# Tuning a helical minibinder against a Hungatella acyl carrier protein

The binder covers a largely helical surface on the acyl carrier protein from Hungatella, where exposed leucines and isoleucines lie among aspartates, glutamates and small polar residues.

Target sequence: MIFDGNLLKLGLKFKPPDSHRRRIKGGMNMYKQLKELVTQYVDVSPESITRDSRFVEDLGFDSLDFIAMIGDIEEHFQIETDISDLLEIKTVDDMFRYIERVAVS

Starting binder, 79 residues: PSLQEVKELYEAVKQDAEDLYEAFKNHPKLKKVPELILRYLDSIKAMIDQEPTAQAALQALVNELELLKDVADRIAAKQ

Folding the sequences together gives this model.
């Protein structure tokens, strides 16, 4: 459970999104853009991120970083998320498929 | 927890979230977090009686608010 970790995170890793990036058209680049958002919150290379990467165990997110990233995802992809859906998200693929479902409907 | 206990937790979490919104509303990077939490609380309120997951979602927000309070205290001390 991503929200179970009361991990104290000194020095929150908030970086402003790159405002020069255009929004996605057609959805084919959604995965690449999701990876770019992820790298703004954790210190990993985009090449090390796979669909099976787990946000907490593999990428090192704490709960605060995760919820802050959700705010950026909502703005970037123009979607509105629900907390009960987010409780089930553990991997990059889980998040990617969630964004696809919400953006299409 | 009983439905009454969940409703009491909701009110406590909402008060904490409103306080953190005031603390972060002018923060260039963190203002989005309390805004999102307050919107999630509105969603949780609408489903408290209807969804078994509302209690789990509310507890997750409690954990996030405790982290945000610690961050707010450190930011205030740094100013």
């Amino acid at each position: 459970m991503i929200f179970d970790g009361n991990l104290l995170k000194l020095g929150l890793k908030f970086k402003p999104p790159d405002s020069h990036r255009r929004r996605i058209k057609g959805g084919m680049n959604m995965y690449k853009q999701l990876k770019e958002l992820v790298t703004q919150y954790v210190d990993v290379s985009p090449e090390s991120i796979t669909r099976d990467s787990r946000f907490v165990e593999d990428l090192g997110f704490d709960s605060l970083d995760f919820i802050a990233m959700i705010g950026d995802i909502e703005e970037h992809f123009q979607i509105e998320t629900d907390i009960s859906d987010l409780l089930e998200i553990k991997t990059v693929d889980d998040m990617f498929r969630y964004i696809e479902r919400v953006a299409v409907s | 927890p009983s439905l009454q206990e969940v409703k009491e937790l909701y009110e406590a979490v909402k008060q904490d979230a409103e306080d953190l919104y005031e603390a972060f509303k002018n923060h260039p990077k963190l203002k989005k977090v309390p805004e999102l939490i307050l919107r999630y609380l509105d969603s949780i309120k609408a489903m408290i009686d209807q969804e078994p997951t509302a209690q789990a979602a509310l507890q997750a927000l409690v954990n996030e608010l405790e982290l945000l309070k610690d961050v707010a205290d450190r930011i205030a001390a740094k100013q």

At the outset, binder helices 2 and 3 lie across the target's Leu64, Ile67, Ile70 and Ile83 and also reach its N-terminal segment. Every structure and binding outcome here comes from calculation, not experiment. Each design mutates the current lead, the best binder up to that point.

## Design 1

With phenylalanine in place of both Val33 and Leu68, predicted binding goes down. In the starting binder, Val33 rests against the target's Leu64, Ile67 and Ala68, and Leu68 also meets that leucine. The rings may crowd this shared patch, but the variant cannot be placed reliably, and we leave it behind.

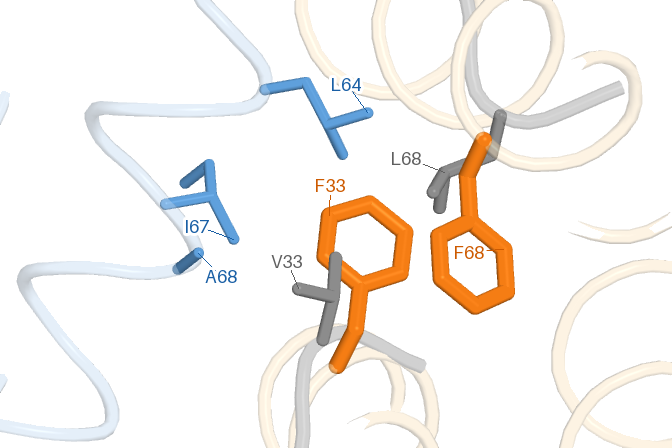
Phenylalanine in place of Val33 and Leu68, with old side chains gray, new ones orange, and target Leu64, Ile67 and Ala68 blue. These views use one predicted model apiece and draw its polar contacts as dashes; the text goes by what most predictions agree on, which may be fewer bonds.

## Design 2

The modelled interaction suffers with phenylalanine in place of Leu36, asparagine in place of Arg39 and leucine in place of Val71. Arg39 normally pairs with the target's Glu74 and hydrogen-bonds to its Thr81 backbone. A short, neutral asparagine probably cannot do both, although the new contacts are uncertain.

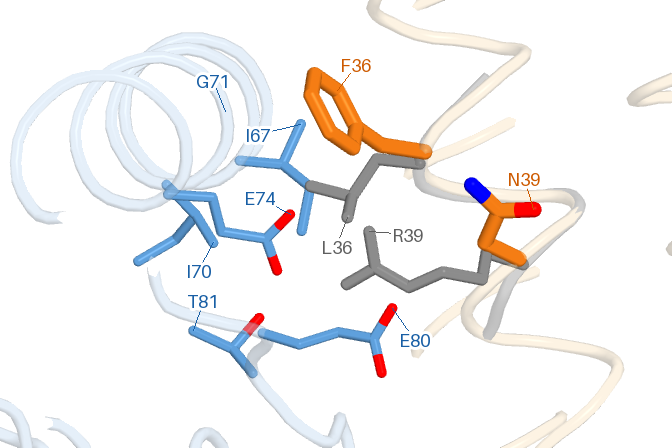
Phenylalanine in place of Leu36 and asparagine in place of Arg39, overlaid on the earlier pose near target Ile70, Glu74 and Thr81.

## Design 3

For predicted binding, isoleucine in place of Leu30 is neutral. The binder shifts, residue 30 trades the target's Phe14 for Leu7 and Leu10, and binder Leu67 picks up target Leu64. This looks like an even exchange of hydrophobic contacts, and the starting binder remains the current lead.

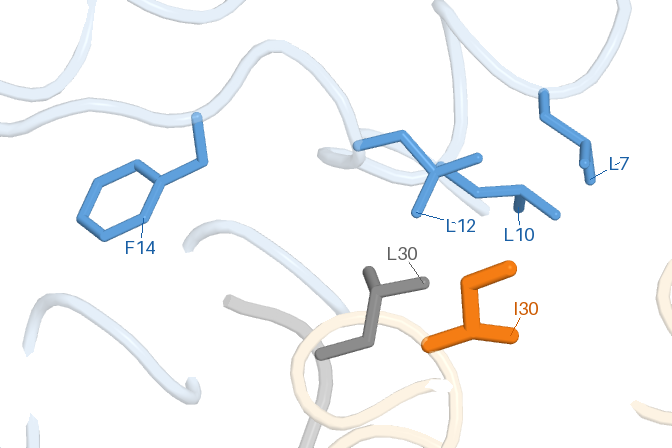
Isoleucine in place of Leu30, with target Leu7, Leu10, Leu12 and Phe14.

## Design 4

Relative to the current lead, phenylalanine in place of Val33 and histidine in place of Thr53 weaken the computed association. Thr53, in a binder loop, only grazes target Ser84 beforehand. No dependable arrangement emerges, but this second setback with Phe33 suggests that a ring fits poorly there.

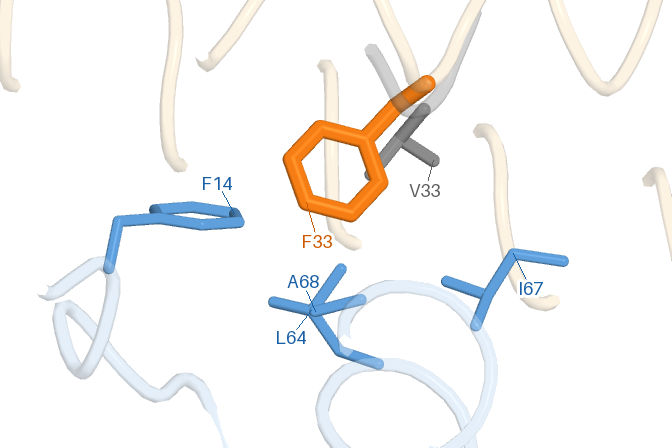
Phenylalanine in place of Val33, with target Phe14, Leu64, Ile67 and Ala68.

## Design 5

Predicted binding deteriorates with phenylalanine in place of Leu36, valine in place of Ala56 and tryptophan in place of Arg74. Of the original residues, only Leu36 sits firmly on the target, at Ile70. Extra bulk there could be responsible, though the variant's position is unresolved and the mutations cannot be separated.

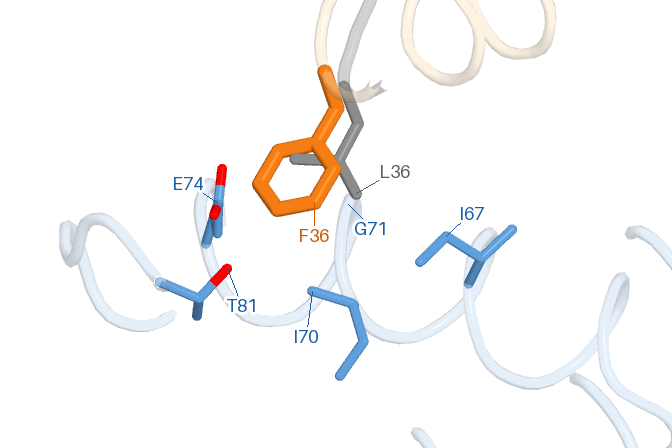
Phenylalanine in place of Leu36, overlaid on the earlier pose near target Ile67, Ile70 and Gly71.

## Design 6

With arginine in place of Gln15, threonine in place of Val33 and tyrosine in place of Glu64, predicted binding goes up. This becomes the current lead.

The binder repositions. Where Glu64 on helix 3 contacted target Phe3 and Ser63, Tyr64 lies on Ile83, a reasonable partner for an aromatic ring. Thr33 keeps only target Ile67, and Arg15 on helix 1 makes no lasting contact. Binder Asn63, Leu67 and Arg74 gain target Leu87, Ile67 and Asp62, respectively, while binder Lys32 loses Asp72 and Ala57 leaves Ile83. Better seating of helix 3 may explain the gain, but no single mutation can claim it.

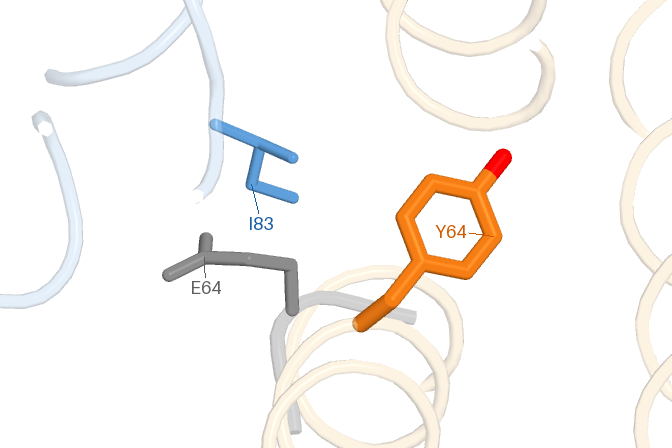
Tyrosine in place of Glu64 beside target Ile83, with the old binder superposed on the new pose.

## Design 7

The modelled interaction suffers badly with glutamine in place of Arg39, alanine in place of Met47 and threonine in place of Val71. Glutamine lacks the charge that pairs with target Glu74, and threonine adds a hydroxyl where valine presses on target Ser63 and Leu64. Either could matter, but there is no trustworthy structure to consult.

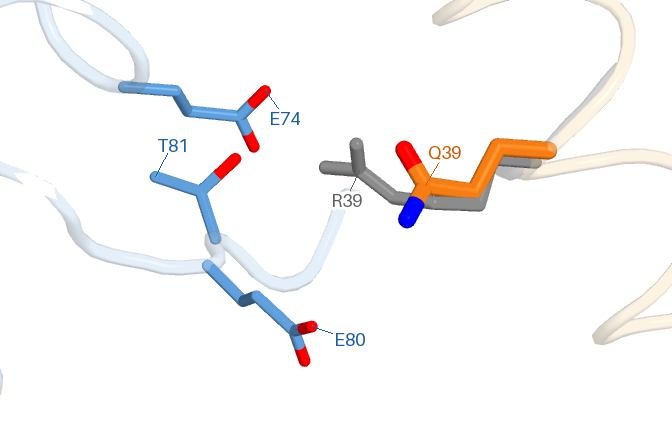
Glutamine in place of Arg39, with target Glu74, Glu80 and Thr81.

## Design 8

For predicted binding, tryptophan in place of each of Thr33, Tyr40 and Ile44 is highly detrimental. These helix 2 residues cover target Ile67, Ile83 and Leu86 in the current lead, and Tyr40 hydrogen-bonds to target Thr81. The variant finds no convincing fit, plausibly because the large indoles hold the helix off the surface.

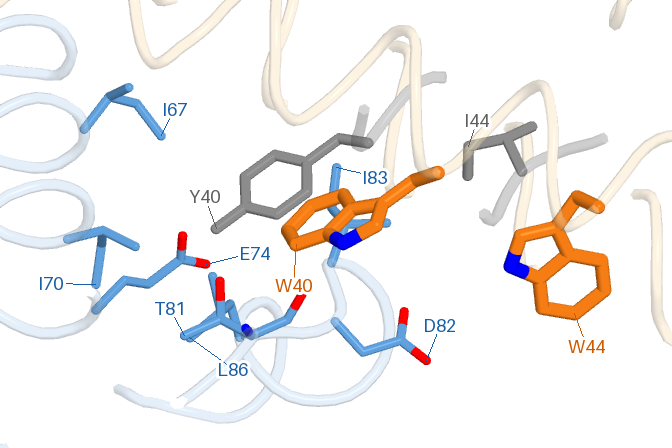
Tryptophan in place of Tyr40 and Ile44, overlaid on the earlier pose near target Thr81, Ile83 and Leu86.

## Design 9

Compared with the current lead, alanine in place of Leu36, lysine in place of Arg39 and glutamate in place of Asp70 greatly weaken the computed association. Alanine probably falls short of target Ile70. Lysine keeps the charge but lacks arginine's branched head, which suits engaging target Glu74 and Thr81 together. Both explanations are tentative, since the new geometry is uncertain.

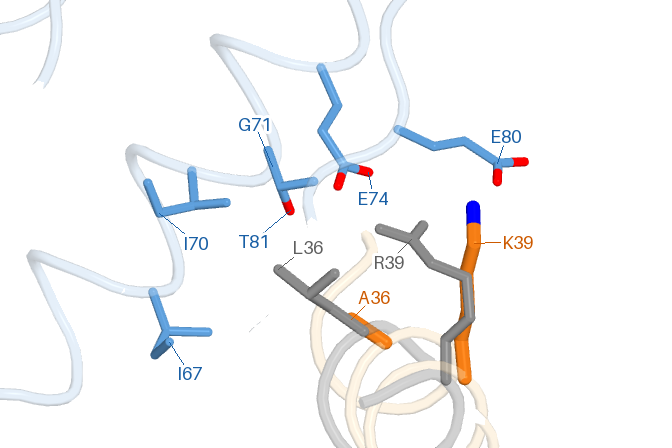
Lysine in place of Arg39 and alanine in place of Leu36, overlaid on the earlier pose near target Ile70, Glu74 and Thr81.

## Design 10

Predicted binding improves greatly with methionine in place of Ile44 and histidine in place of Asp70, and both are carried forward.

His70 hydrogen-bonds to target Ser63, which the aspartate only brushed, while Met44 touches target Ile83 less than isoleucine did. The binder shifts again: its Lys32 regains the salt bridge to Asp72, and its Tyr64 spreads onto Ser84 and Leu87. Binder Leu30, Thr33 and Asn63 give up contacts. This comparison alone cannot tell us which mutation helps.

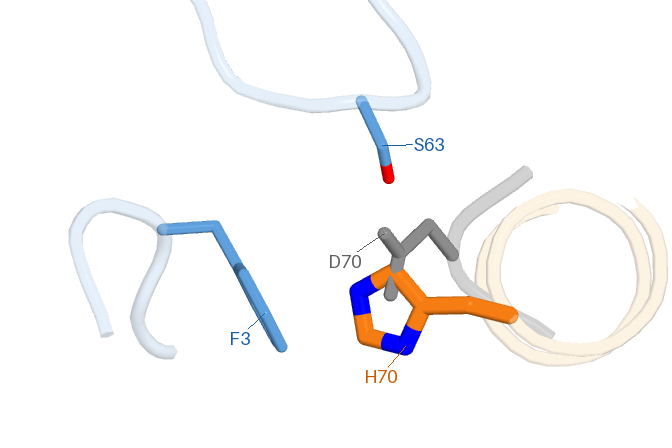
Histidine in place of Asp70 near target Phe3 and Ser63, with the old binder superposed on the new pose.

## Design 11

With asparagine in place of Lys32, phenylalanine in place of Leu68 and serine in place of Arg74, predicted binding drops sharply. Asn32 hydrogen-bonds to target Glu75 and the Gly71 backbone, but lysine's salt bridges to Asp72 and Glu75 are gone. Ser74 forfeits arginine's bridge to target Asp62, and His70 loses target Ser63 as the binder moves. Residue 68 stays on target Ile83, so lost charge pairing seems the likelier cause.

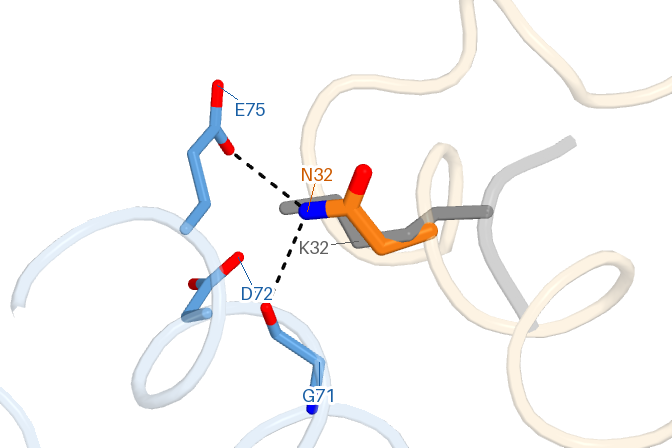
Asparagine in place of Lys32, with target Gly71, Asp72 and Glu75.

## Design 12

The modelled interaction benefits greatly from aspartate in place of His70, a reversion that becomes the current lead. Asp70 keeps the hydrogen bond to target Ser63 and nestles against it, and binder Arg74 now bonds to that serine too. A compact carboxylate may suit this hydroxyl better than an imidazole does.

This binder differs from design 6 only by Met44, so the methionine accounts for the advance over that design. Its slight contact with the target does not explain why.

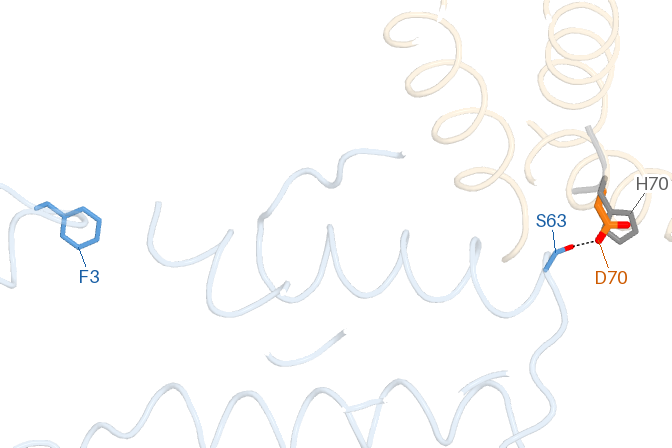
Aspartate in place of His70, with target Phe3 and Ser63.

## Design 13

For predicted binding, arginine in place of Lys29, isoleucine in place of Pro34 and glutamate in place of Ala57 are together beneficial, and all pass into the current lead. Lys29 had no stable partner, whereas Arg29 hydrogen-bonds to target Tyr41 and forms a salt bridge with Asp72. Binder Leu36 also gains target Ile67. Positions 34 and 57 make no steady contact before or after, which points toward the arginine, though removing a proline could also settle helix 2.

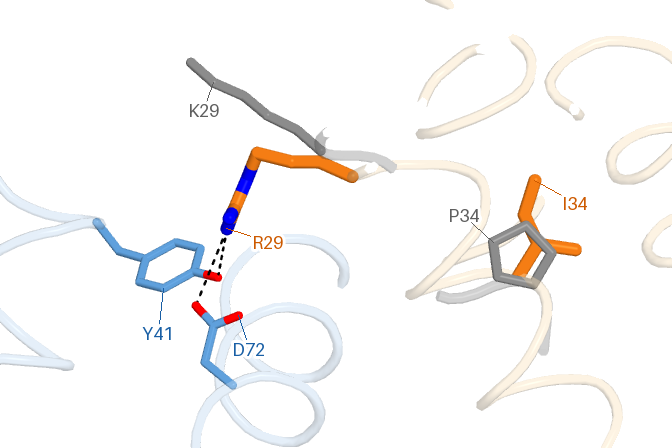
Arginine in place of Lys29 and isoleucine in place of Pro34, with target Tyr41 and Asp72.

## Design 14

Relative to the current lead, alanine in place of Arg29 and tyrosine in place of Val71 markedly weaken the computed association. Alanine cannot reproduce the links to target Tyr41 and Asp72, and tyrosine may be too large for valine's seat on target Ser63, Leu64 and Ile67. The variant has no well-defined placement.

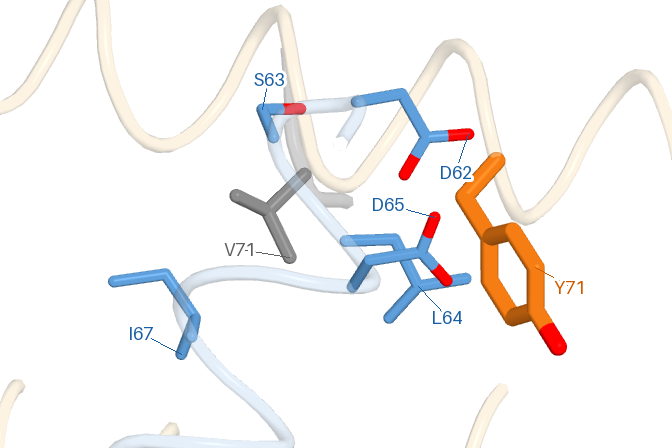
Tyrosine in place of Val71, overlaid on the earlier pose near target Ser63, Leu64 and Ile67.

## Design 15

Predicted binding deteriorates severely with asparagine in place of Arg29 and threonine in place of Val71. Asn29 holds neither of arginine's partners, Thr71 only skims target Leu64, and binder Arg74 loses its hydrogen bond to Ser63. A new salt bridge from binder Arg39 to target Glu80 evidently fails to compensate. Threonine is about valine's size, so its polarity may be what loosens that contact.

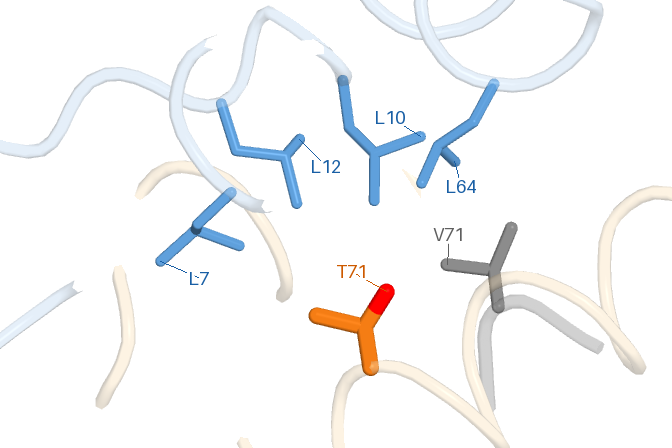
Threonine in place of Val71 with target Leu7, Leu10, Leu12 and Leu64, the old binder superposed on the new pose.

## Design 16

With tyrosine in place of Arg29 and methionine in place of Arg74, predicted binding falls steeply. The arginines pair with target Asp72 and Asp62, respectively, and both replacements are large but uncharged. Bulk is apparently no substitute for charge, although the new contacts cannot be read with confidence.

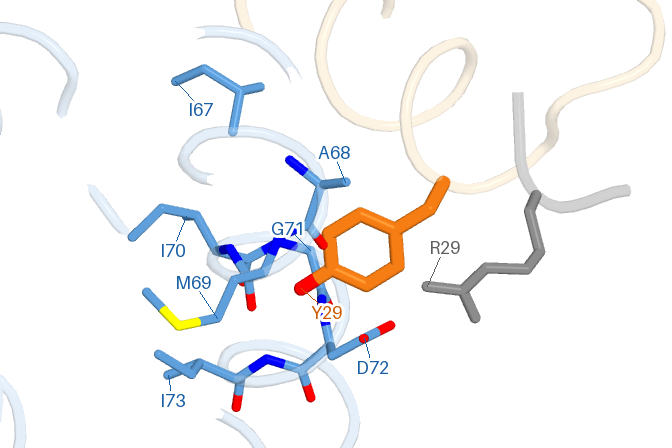
Tyrosine in place of Arg29, overlaid on the earlier pose near target Ala68, Gly71 and Asp72.

## Design 17

The modelled interaction suffers heavily with valine in place of Arg29 alone. No reliable complex forms in the prediction. Losing the links to target Tyr41 and Asp72 is the simplest explanation, and it also fits the designs carrying alanine, asparagine or tyrosine here.

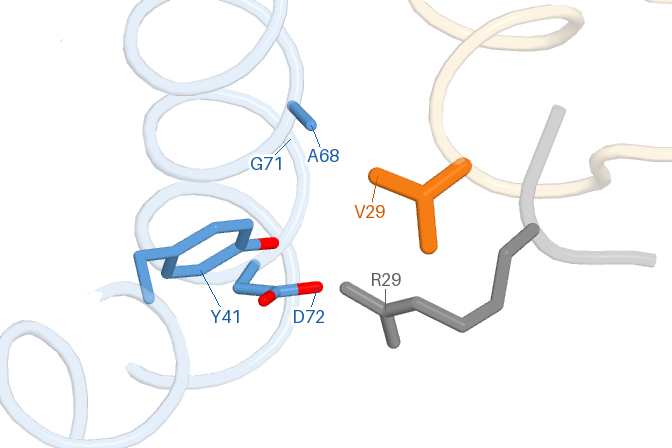
Valine in place of Arg29, overlaid on the earlier pose near target Tyr41 and Asp72.

## Design 18

Against the current lead, arginine in place of Lys32, tyrosine in place of Asp70 and isoleucine in place of Val71 greatly weaken the computed association. Lys32 already bridges target Asp72 and Glu75, while Asp70 and Val71 both meet target Ser63. Each replacement is larger, so crowding is plausible, but the variant's placement is too doubtful to assign blame.

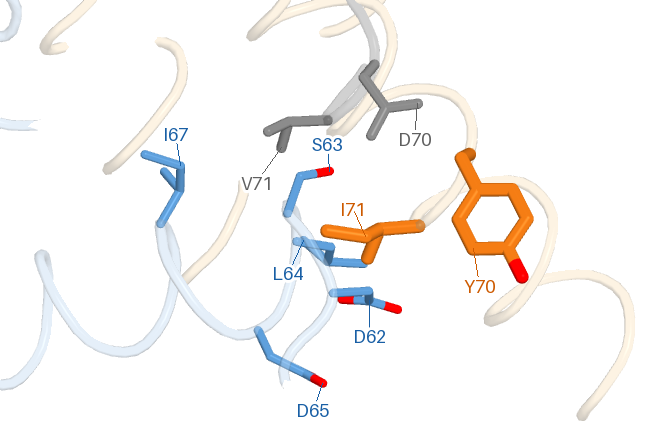
Isoleucine in place of Val71 and tyrosine in place of Asp70, overlaid on the earlier pose near target Ser63, Leu64 and Ile67.

## The resulting binder

Design 13 is the best overall, with a confidently modelled interface and far better predicted binding than the start. Its mutations are Arg15, Arg29, Thr33, Ile34, Met44, Glu57 and Tyr64.

Final sequence: PSLQEVKELYEAVKRDAEDLYEAFKNHPRLKKTIELILRYLDSMKAMIDQEPTAQAELQALVNYLELLKDVADRIAAKQ

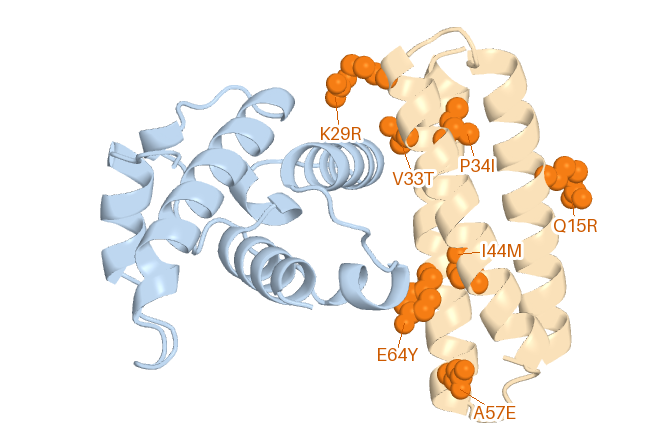
The whole final complex, with the target pale blue, the binder pale orange and side chains that differ from the start as orange spheres.

## What this target wants

The predictions favor long, positively charged side chains facing the target's acids: binder Arg29 at Asp72, Lys32 at Asp72 and Glu75, Arg39 at Glu74, and Arg74 at Asp62. The evidence is cleanest for Arg29, since the others change only alongside further mutations.

On the hydrophobic patch, they favor moderate aliphatic residues, with binder Leu36 on Ile67 and Ile70, and binder Val71, Ile75 and Lys78 around Leu64. The binder's Tyr40 and Tyr64 cover target Ile83 and its neighbours, with Tyr40 also hydrogen-bonding to Thr81. Aspartate is preferred to histidine at binder position 70, facing Ser63, and methionine to isoleucine at 44, perhaps through its effect on how the binder sits.

The predictions argue against removing the positive charges, making binder position 71 polar, or putting aromatic rings at 33, 36 or 71, though most of these cautions rest on combined mutations.